The target is an AmiR/NasT family two-component response regulator from Propionibacteriales, and the sequence used here may be only one domain of it. Structures and outcomes alike are computed rather than measured: every statement about binding is a prediction that rests on a modelled score of the interface.

Target sequence: MIGALNLFCVDRVTLSDADISLAQALCDIATVGMLQERTVRRGEVLAEQLQSALNSRILLEQAKGVLSERAGVGVDDAFALMRAYARRNHEQLSAVASSVIDGTIAASELTSSGA

The starting design is a minibinder of 94 residues.

Starting binder: PSEATREALRAFARALLALEERPPGGEEVFVDFNVLVGKGGEAMVAANVIIGDEVRPVIMEVGSRADAEEARAIVEEISDVPVPIIYKDDEDSQ

Backbone model:
Amino acid sequence: MIGALNLFCVDRVTLSDADISLAQALCDIATVGMLQERTVRRGEVLAEQLQSALNSRILLEQAKGVLSERAGVGVDDAFALMRAYARRNHEQLSAVASSVIDGTIAASELTSSGA
Amino acid sequence: PSEATREALRAFARALLALEERPPGGEEVFVDFNVLVGKGGEAMVAANVIIGDEVRPVIMEVGSRADAEEARAIVEEISDVPVPIIYKDDEDSQ
């Protein structure tokens, strides 16, 4: 039973284990009656959220490319460095990506393990 | 926002953050929260659930523009990271 919550997938061809787990977590919230029924304006809300998700994906891809170039590592390694930095510094991943792109975070700060 | 809405928002944030603790399929999960104030003045908590290379959007409406700051504070308290507010009903960013 999924009430007023919306889960959007860019590709509806297959459902991953992550998609199923996210849907289950949201259903559990609705099942305990913690959420009020809400009227969601599908057109406006969908457009805003899809744009947000698209922008986030583009931002992350750009940041991976920038860091890969500056640090001389592969893009998967750059992503891992960004994730580790975000966890270590209690920052959102999109915020770290933005700071890498605009140069607020230097590549040396991410390649430092903090060890 | 009503007490019921505040409690629902806390449950929403905690349930999504639990995916970071027990990532399905072993892939690392990040949940990036934002507060959005739409052009109609409705305030929403939006989550971009980042799983590998994919981003999955999830939203919860929490009221109107007047409720945006309290919603941000609730999610920020639970997530322990800064949570931005994005105002689409105003041309100037906040």

In the modelled complex, the binder's first helix lies along one part of the target, where Ala8, Ala15 and Leu19 meet target residues such as Met34, Ile29 and Leu22. The three strands cover a largely helical surface. On strand 1, Phe30 sits against the target's Arg83, Ala86, Arg87 and Leu93, while the Asp32 side chain hydrogen-bonds to Ser94. On strand 2, Asn48 hydrogen-bonds to the target's Gln49 and Ser52. On strand 3, Val55 and Pro57 rest near Ala53. Much of this surface is basic, and the binder's Glu20 and Glu28 form salt bridges with target arginines. This design is the first template; each mutant below is compared with the template of the moment and replaces it only if it is predicted to bind better.

The first mutant carries Met44 to Trp on strand 2, and it is predicted to grip the target about as tightly as the template, which stays in place. Met44 touches the target's Val45; Trp44 reaches Val40 as well. Elsewhere, Lys88 gains a contact with Glu48 and Ala8 loses one with Leu35. The larger aromatic side chain covers more surface, but the modelled gain is probably too small to matter by itself.

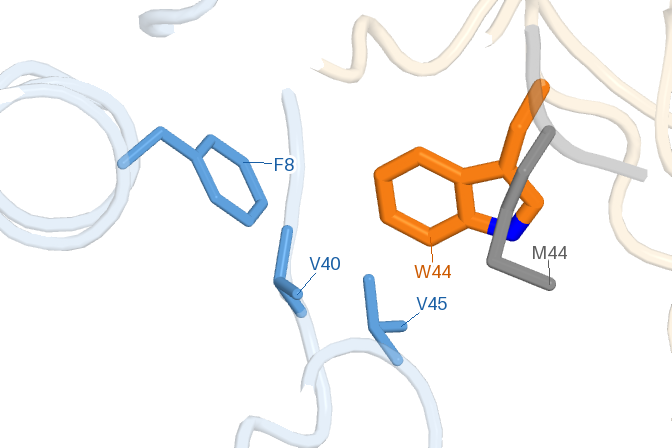
Met44 to Trp, with the old side chain in gray, the new one in orange and the target's Phe8, Val40 and Val45 in blue. The close-ups each come from a single predicted structure, whose polar contacts are dashed; the text follows the consensus of the predictions, so the two can differ.

The next mutant combines Pro24 to Tyr, Pro57 to Met and Pro84 to Leu, and it ends up binding far worse in the prediction. In the template, Pro24 lies in a loop beside the target's Asp17, Ala18 and Ser21, Pro57 rests on Gln49 and Ala53, and Pro84 only grazes Gln92. The model finds no reliable placement for the mutant, so there are no new contacts to compare. Losing three rigid prolines together may loosen the binding surface, though the mutations cannot be separated.

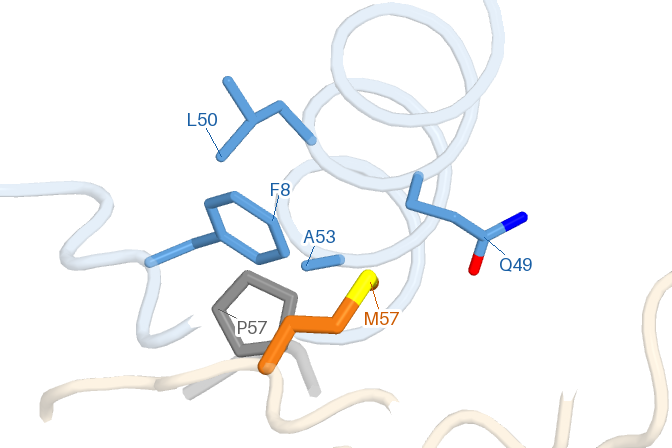
Pro57 to Met, drawn with the target's Phe8, Gln49, Leu50 and Ala53.

Glu7 to Arg, Phe12 to Tyr and Phe30 to Tyr together likely disfavor complex formation, a plain predicted loss. Glu7 and Phe12 sit on helix 1 and make only light contact with the target's Met34 and Ile29. Phe30 is far more engaged, lying against Arg83, Ala86, Arg87 and Leu93. The mutant's placement is too uncertain to read. One possibility is that a tyrosine hydroxyl is unwelcome beside hydrophobic Ala86 and Leu93, but the trial does not isolate it.

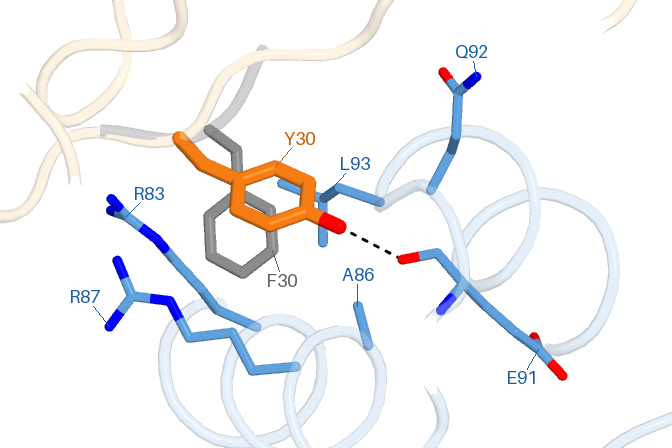
Phe30 to Tyr, drawn with the target's Arg83, Ala86, Arg87, Glu91, Gln92 and Leu93.

The mutant with Ala46 to Gly on strand 2 should bind the target far more avidly than the template, by prediction, and it becomes the new template. The residue itself touches the target's Gln49 only lightly, before and after. The changes lie around it: Asn34 gains a hydrogen bond to Gln49, Pro57 meets Leu50 and Ile59 meets Leu46, while Ala8 loses Leu35. Removing the methyl group may let the neighboring strands settle closer to the target.

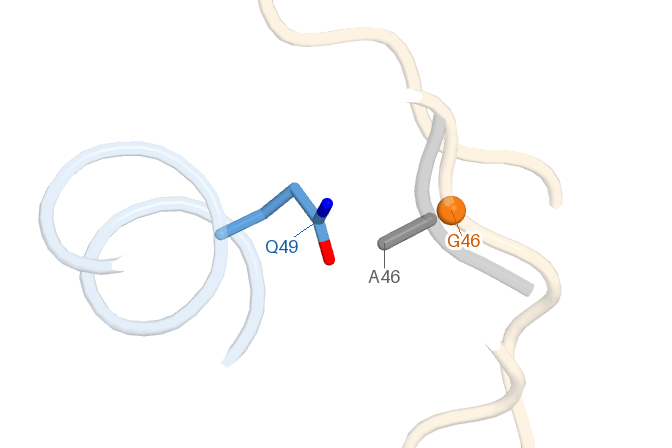
Ala46 to Gly, drawn with the target's Gln49.

On this template, the mutant with Pro57 to Val, Glu61 to Met and Asp80 to Val is predicted to grip the target far less tightly. Pro57 lies against the target's Gln49, Leu50 and Ala53, whereas Val57 touches only Asn55. Glu61 gives up its salt bridge with Arg42, and Met61 lies near Glu37 instead. Asp80 hydrogen-bonds to His90, and Val80 keeps a hydrogen bond there through its backbone. The whole binder shifts, and Asn48 loses its hydrogen bond to Gln49. The missing negative charge opposite Arg42 probably contributes. The template is kept.

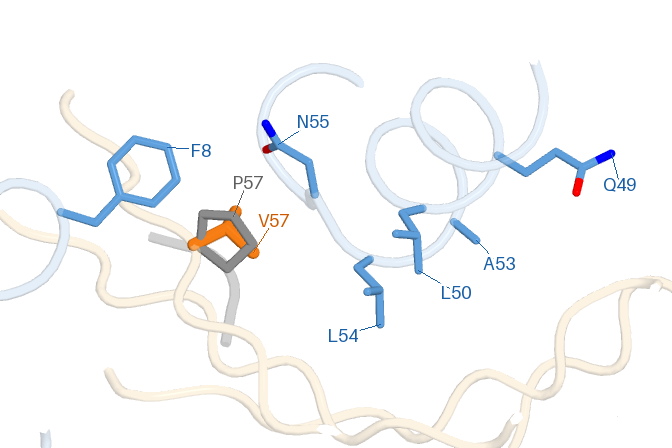
Pro57 to Val, drawn with the target's Phe8, Gln49, Leu50, Ala53, Leu54 and Asn55.

As for Phe12 to Leu, Asn34 to Ser and Val81 to Leu, the binder ends up far worse in the prediction. Phe12's light touch on the target's Ile29 disappears. Asn34 loses its hydrogen bond to Gln49, leaving Ser34 with only a glancing contact. Leu81 actually touches more than Val81 did, adding Arg87 and Glu91 to His90. Glu20 gains a salt bridge with Arg83, but Glu28 loses the one with Arg87. Serine is shorter than asparagine and lacks its amide, which may explain the weaker hold on Gln49. The template stands.

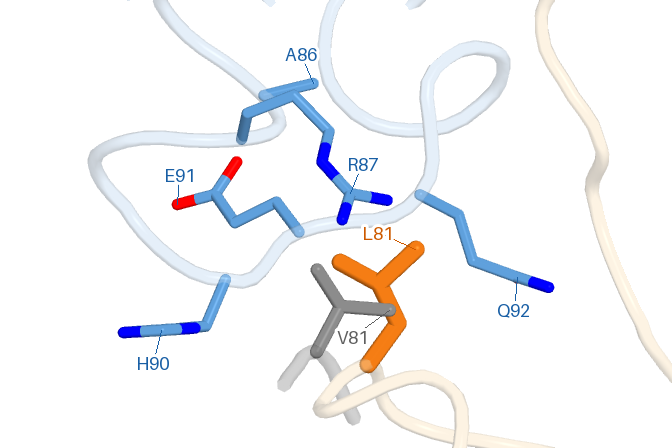
Val81 to Leu, drawn with the target's Ala86, Arg87, His90, Glu91 and Gln92.

Ala4 to Met, Thr5 to Ile and Glu42 to Gln, taken together, likely disfavor complex formation, again as a plain predicted loss. Positions 4 and 5 on helix 1 have no lasting contact with the target either way. Glu42, on strand 2, sits lightly near the target's Arg41, Arg42 and Val45; Gln42 instead hydrogen-bonds to Glu44. The pose moves, and both Asn34 and Asn48 lose their hydrogen bonds to Gln49. Neutral glutamine suits a pair of arginines less well than glutamate, a plausible but partial reason. The template remains.

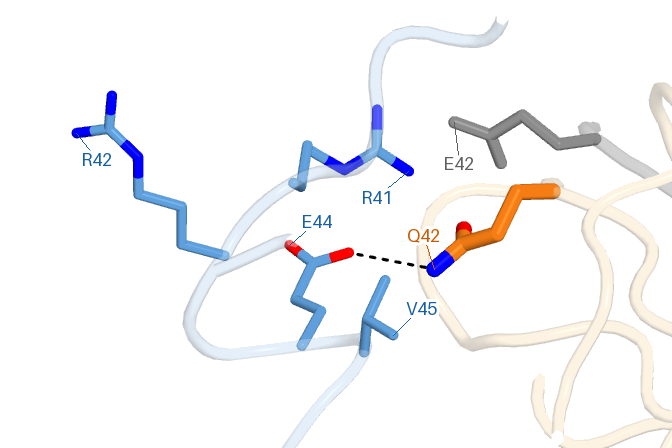
Glu42 to Gln, drawn with the target's Arg41, Arg42, Glu44 and Val45.

The mutant with Val55 to Ala alone should bind the target far less avidly than the template, according to the prediction. Val55, on strand 3, touches the target's Ala53 and Arg57, and Ala55 keeps only Ala53. The pose shifts: Glu28 loses its salt bridge with Arg87, the backbone of Val29 loses its hydrogen bond to the same arginine, and Phe30 loses Ala86. As this is a single mutation, the loss belongs to it. The smaller side chain probably leaves too little hydrophobic contact to hold the strand in place. The template is unchanged.

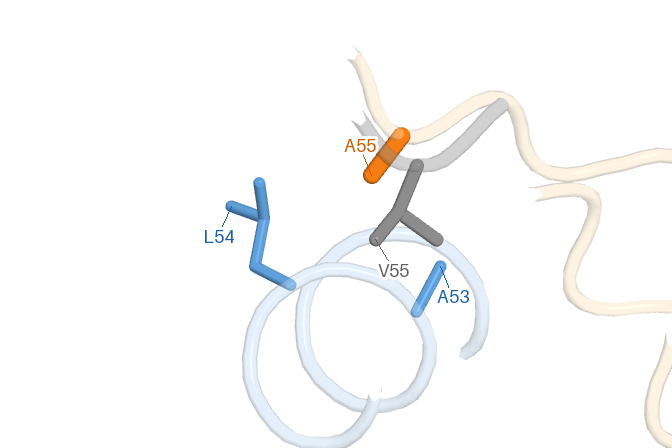
Val55 to Ala, with the old binder laid onto the new pose and the target's Ala53 and Leu54 drawn.

The mutant with Phe33 to Asn, Arg56 to Lys and Pro57 to Leu is predicted to grip the target far less tightly. Position 33 keeps its backbone hydrogen bond to the target's Gln92. Lys56 keeps the salt bridge that Arg56 makes with Asp19 but loses Leu22 and touches Cys9. Leu57 holds Gln49 and Leu50, gains Phe8 and loses Ala53. The binder shifts, and salt bridges from Glu28 to Arg87 and from Lys88 to Glu48 are lost, while Glu42 gains one with Arg42. Bulkier leucine may fit poorly beside small Ala53, but the three mutations remain entangled. The template is retained.

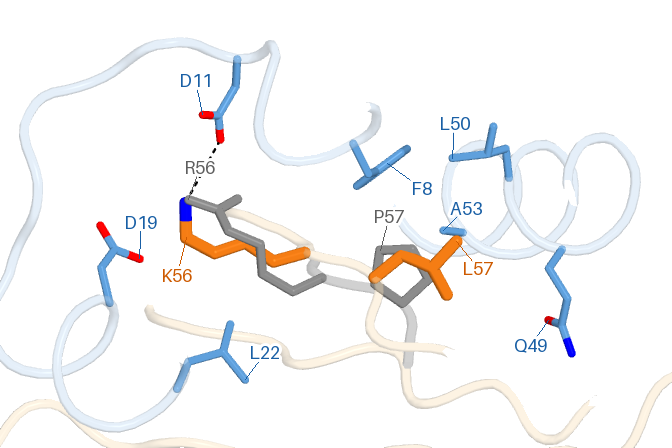
Pro57 to Leu and Arg56 to Lys, drawn with the target's Phe8, Asp11, Asp19, Leu22, Gln49, Leu50 and Ala53.

As for Ala4 to Glu, the binder ends up binding about as well as before in the prediction, and the template does not change. Ala4 has no lasting contact with the target, and Glu4 merely brushes Val32. A residue so little involved probably has little to gain or lose.

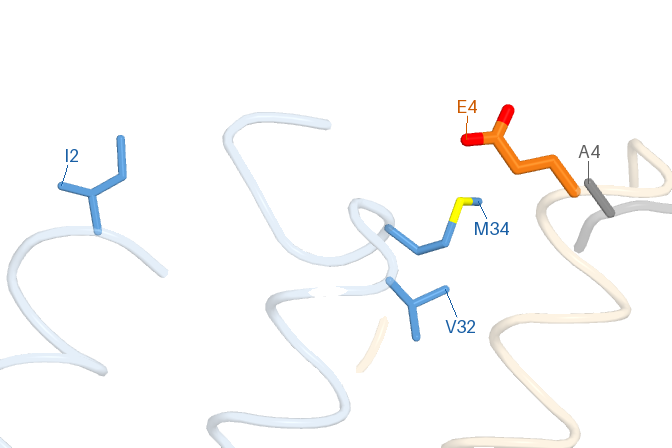
Ala4 to Glu, drawn with the target's Ile2, Val32 and Met34.

Ala4 to Ile, Phe30 to Val and Asn48 to Trp together likely disfavor complex formation, and the predicted loss is large. In the template, Phe30 covers the target's Ala86, Arg87, Gln92 and Leu93, while Asn48 hydrogen-bonds to Gln49 and Ser52 and touches Ala53. The model cannot place the mutant dependably. Valine offers much less surface than phenylalanine, and tryptophan lacks the asparagine amide, so either mutation could do harm. The template stays.

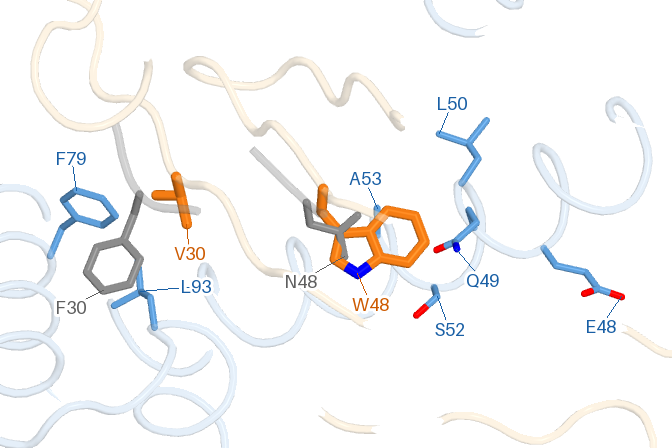
Asn48 to Trp and Phe30 to Val, drawn with the target's Glu48, Gln49, Leu50, Ser52, Ala53, Phe79 and Leu93.

The mutant with Thr5 to Phe, Leu36 to His and Pro57 to Tyr should bind the target far less avidly than the template, as modelled. Thr5 makes no lasting contact with the target, Leu36 on strand 1 touches Val45, and Pro57 lies on Gln49, Leu50 and Ala53. No trustworthy pose emerges for the mutant. A large tyrosine where compact proline sits against Ala53 may be hard to accommodate, though its share of the loss is unknown. The template is kept.

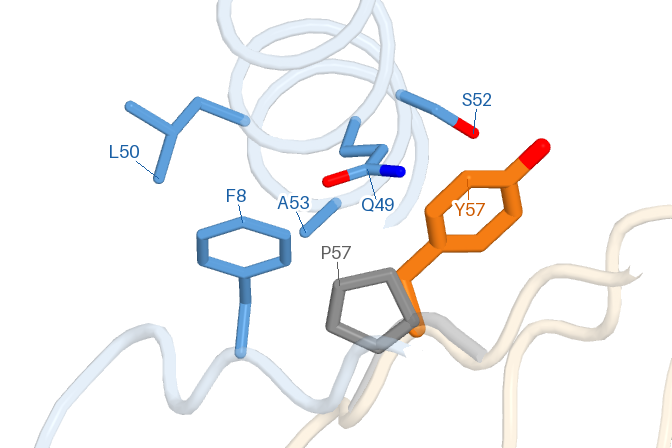
Pro57 to Tyr, drawn with the target's Phe8, Gln49, Leu50, Ser52 and Ala53.

The mutant with Glu28 to Gln, Ala47 to His and Glu61 to Phe is predicted to grip the target far less tightly. Glu28 forms salt bridges with the target's Arg83 and Arg87, Glu61 forms one with Arg42, and Ala47 only skims Gln49. The mutant's position is not well determined, so its contacts cannot be read. Two negative charges facing arginines vanish together, which probably weakens the complex. The template holds.

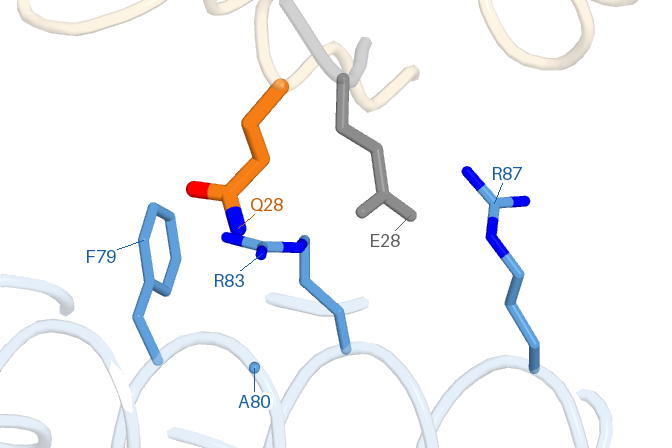
Glu28 to Gln, with the mutant laid onto the earlier design's pose and the target's Phe79, Ala80, Arg83 and Arg87 drawn.

As for Leu36 to Arg, Val81 to Ala and Lys88 to Arg, the binder ends up binding better in the prediction, by a plain margin, and becomes the template. Leu36 touches only the target's Val45; Arg36 keeps that contact and adds a salt bridge with Glu48 and a hydrogen bond to Gln49. Arg88 retains the salt bridge Lys88 has with Glu48. Ala81 exchanges His90 for Glu91. Glu28 loses its salt bridge with Arg87. The new positive charge near Glu48 is the likeliest source of the gain, though no trial isolates it.

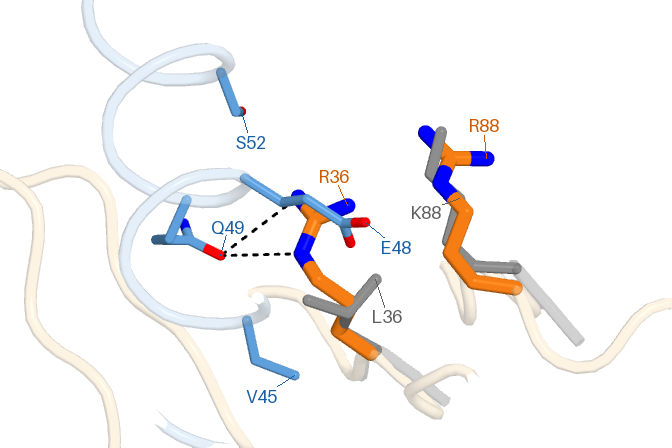
Leu36 to Arg and Lys88 to Arg, drawn with the target's Val45, Glu48, Gln49 and Ser52.

Phe12 to Tyr, Asp32 to Glu and Phe33 to Ile likely disfavor complex formation, with a large predicted loss. Tyr12 no longer meets the target's Ile29. Asp32 hydrogen-bonds to the side chain of Ser94 and to the backbone of Leu93 and Ser94; Glu32 keeps all of these and adds Ser56, but loses its contact with Leu93. Position 33 keeps its backbone hydrogen bond to Gln92. Phe30 loses Ala86 and Gln92. These modest changes do not really explain so large a loss. The template remains.

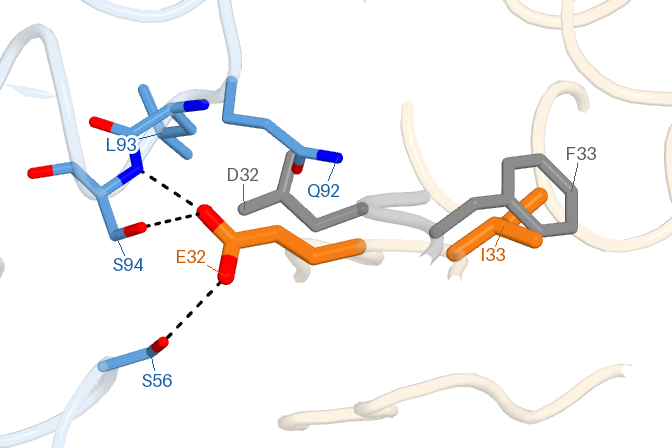
Asp32 to Glu and Phe33 to Ile, drawn with the target's Ser56, Gln92, Leu93 and Ser94.

The mutant with Leu19 to Asn, Glu42 to Asp and Ile50 to Leu should bind the target far less avidly than the template, in the model's estimate. Leu19 sits against the target's Ser21 and Leu22, and Asn19 touches nothing consistently. Asp42 trades a contact with Val45 for a salt bridge with Arg41. Ile50 rests on Leu60 and Leu93, but Leu50 meets only Arg57. The binder shifts, leaving Glu28 near the like-charged Asp76. The lost hydrophobic contacts at positions 19 and 50 probably outweigh the new salt bridge. The template stands.

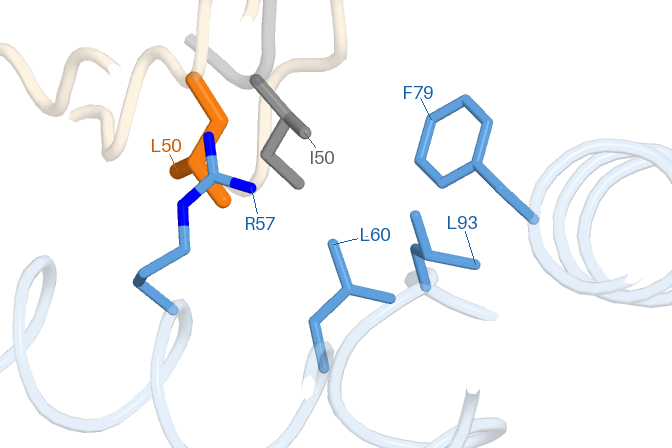
Ile50 to Leu, drawn with the target's Arg57, Leu60, Phe79 and Leu93.

The mutant with Glu7 to Ala, Val29 to Ala and Met44 to Trp is predicted to grip the target more tightly, a plain gain, and it takes over as the template. Position 7 makes no lasting contact either way. The backbone of residue 29 switches its hydrogen bond from the target's Arg87 to Arg83. Trp44 touches Arg42 and Val45, just as Met44 does. Ile59 gains contacts with those same two residues, while Leu19 loses Ser21 and Leu22. Met44 to Trp alone made no clear difference on the first template, so the gain cannot be assigned to it; the contacts do not settle the matter.

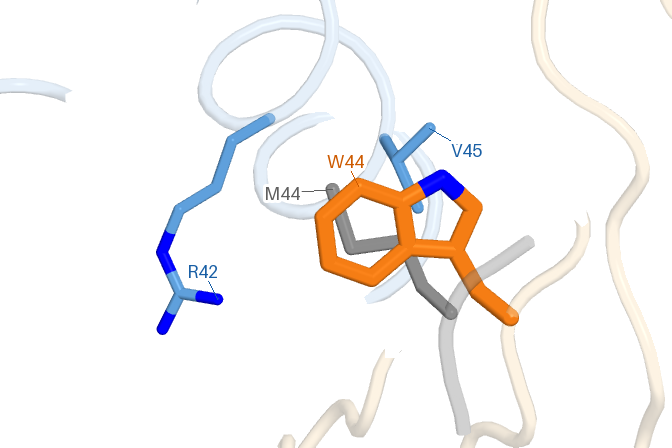
Met44 to Trp, drawn with the target's Arg42 and Val45.

As for Gly40 to Tyr, the binder ends up binding about as well as before in the prediction, and the template is unchanged. Gly40, in a loop, grazes the target's Arg41; Tyr40 makes a fuller contact with it, and Asn48 gains a hydrogen bond to Ser56. The added contact perhaps lies too far toward the edge to count for much.

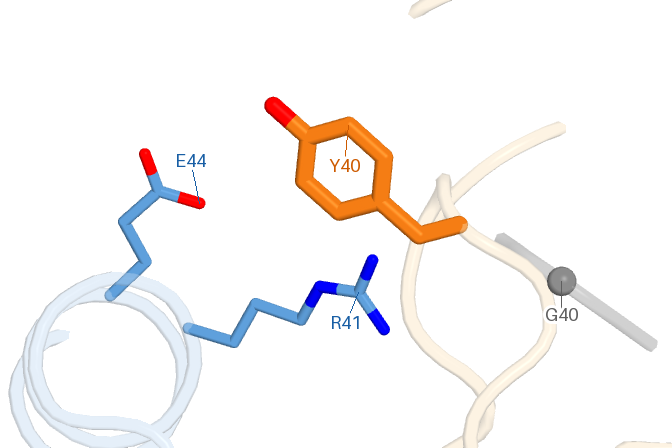
Gly40 to Tyr, drawn with the target's Arg41 and Glu44.

Asn34 to Trp, Lys39 to Arg and Glu61 to Val together likely disfavor complex formation, and the predicted loss is large. Asn34 hydrogen-bonds to the target's Gln49, whereas Trp34 only touches it. Glu61 has a salt bridge with Arg38, and Val61 has no lasting contact. Arg39 stays as peripheral as Lys39. The pose shifts, Glu28 loses its salt bridge with Arg83, and Phe30 loses Arg83 and Ala86. Swapping a polar and a charged partner for hydrophobic side chains plausibly costs binding here. The template is not replaced.

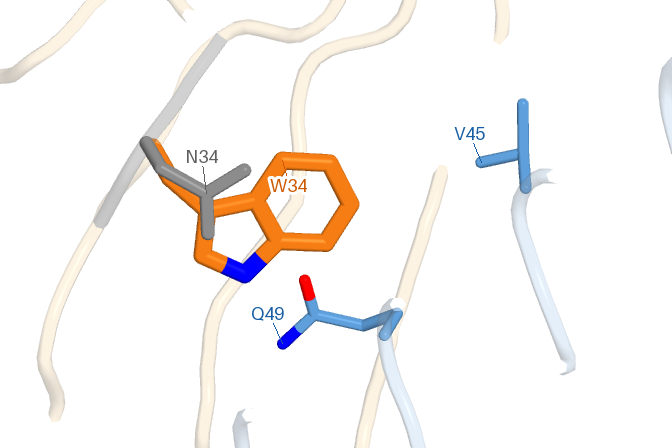
Asn34 to Trp, with the old binder laid onto the new pose and the target's Val45 and Gln49 drawn.

The best design overall is therefore the mutant that adds Glu7 to Ala, Val29 to Ala and Met44 to Trp to the earlier Ala46 to Gly, Leu36 to Arg, Val81 to Ala and Lys88 to Arg. It is predicted to bind far better than the starting design.

Final binder: PSEATRAALRAFARALLALEERPPGGEEAFVDFNVRVGKGGEAWVGANVIIGDEVRPVIMEVGSRADAEEARAIVEEISDAPVPIIYRDDEDSQ

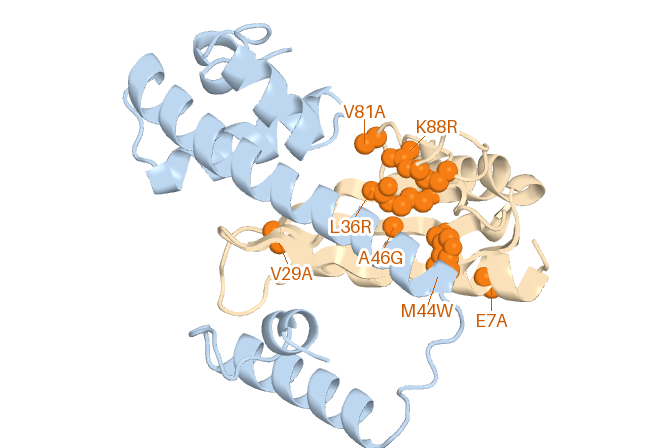
The whole final complex, with the target in pale blue, the binder in pale orange and the side chains that differ from the start as orange spheres.

Taken together, the predictions favor a binder that matches this target's charges and keeps a compact hydrophobic center. The target's arginines call for acids: in the final model Glu20 pairs with Arg87, Glu28 with Arg83 and Glu61 with Arg38. Every mutant that neutralizes Glu28 or Glu61 is predicted to lose, though always alongside other mutations. The target's Glu48 calls for the opposite charge, which Arg36 and Arg88 supply.

Gln49 and Ser52 favor small polar partners. Asn48 hydrogen-bonds to both and Asn34 to Gln49, and the mutants replacing either asparagine fare far worse, again in company. Asp32 likewise appears worth keeping for its hydrogen bonds at Leu93 and Ser94.

Among the hydrophobic positions, Val55 gives the clearest lesson, because trimming it to alanine is costly by itself. Phe30 and Ile50 cover the area around Leu93, and no replacement tried at either is predicted to help. Pro57 fits against Gln49, Leu50 and Ala53, and valine, leucine, methionine and tyrosine all appear in losing mutants there. At position 46 smaller is better: glycine alone brings a large predicted gain.

Other positions are more forgiving. Glutamate at position 4 and tyrosine at position 40 change little, and tryptophan at position 44 is neutral alone yet present in the best design. What the predictions advise against is removing acids that face arginines, replacing the asparagines near Gln49, or altering the close-fitting residues on strand 3.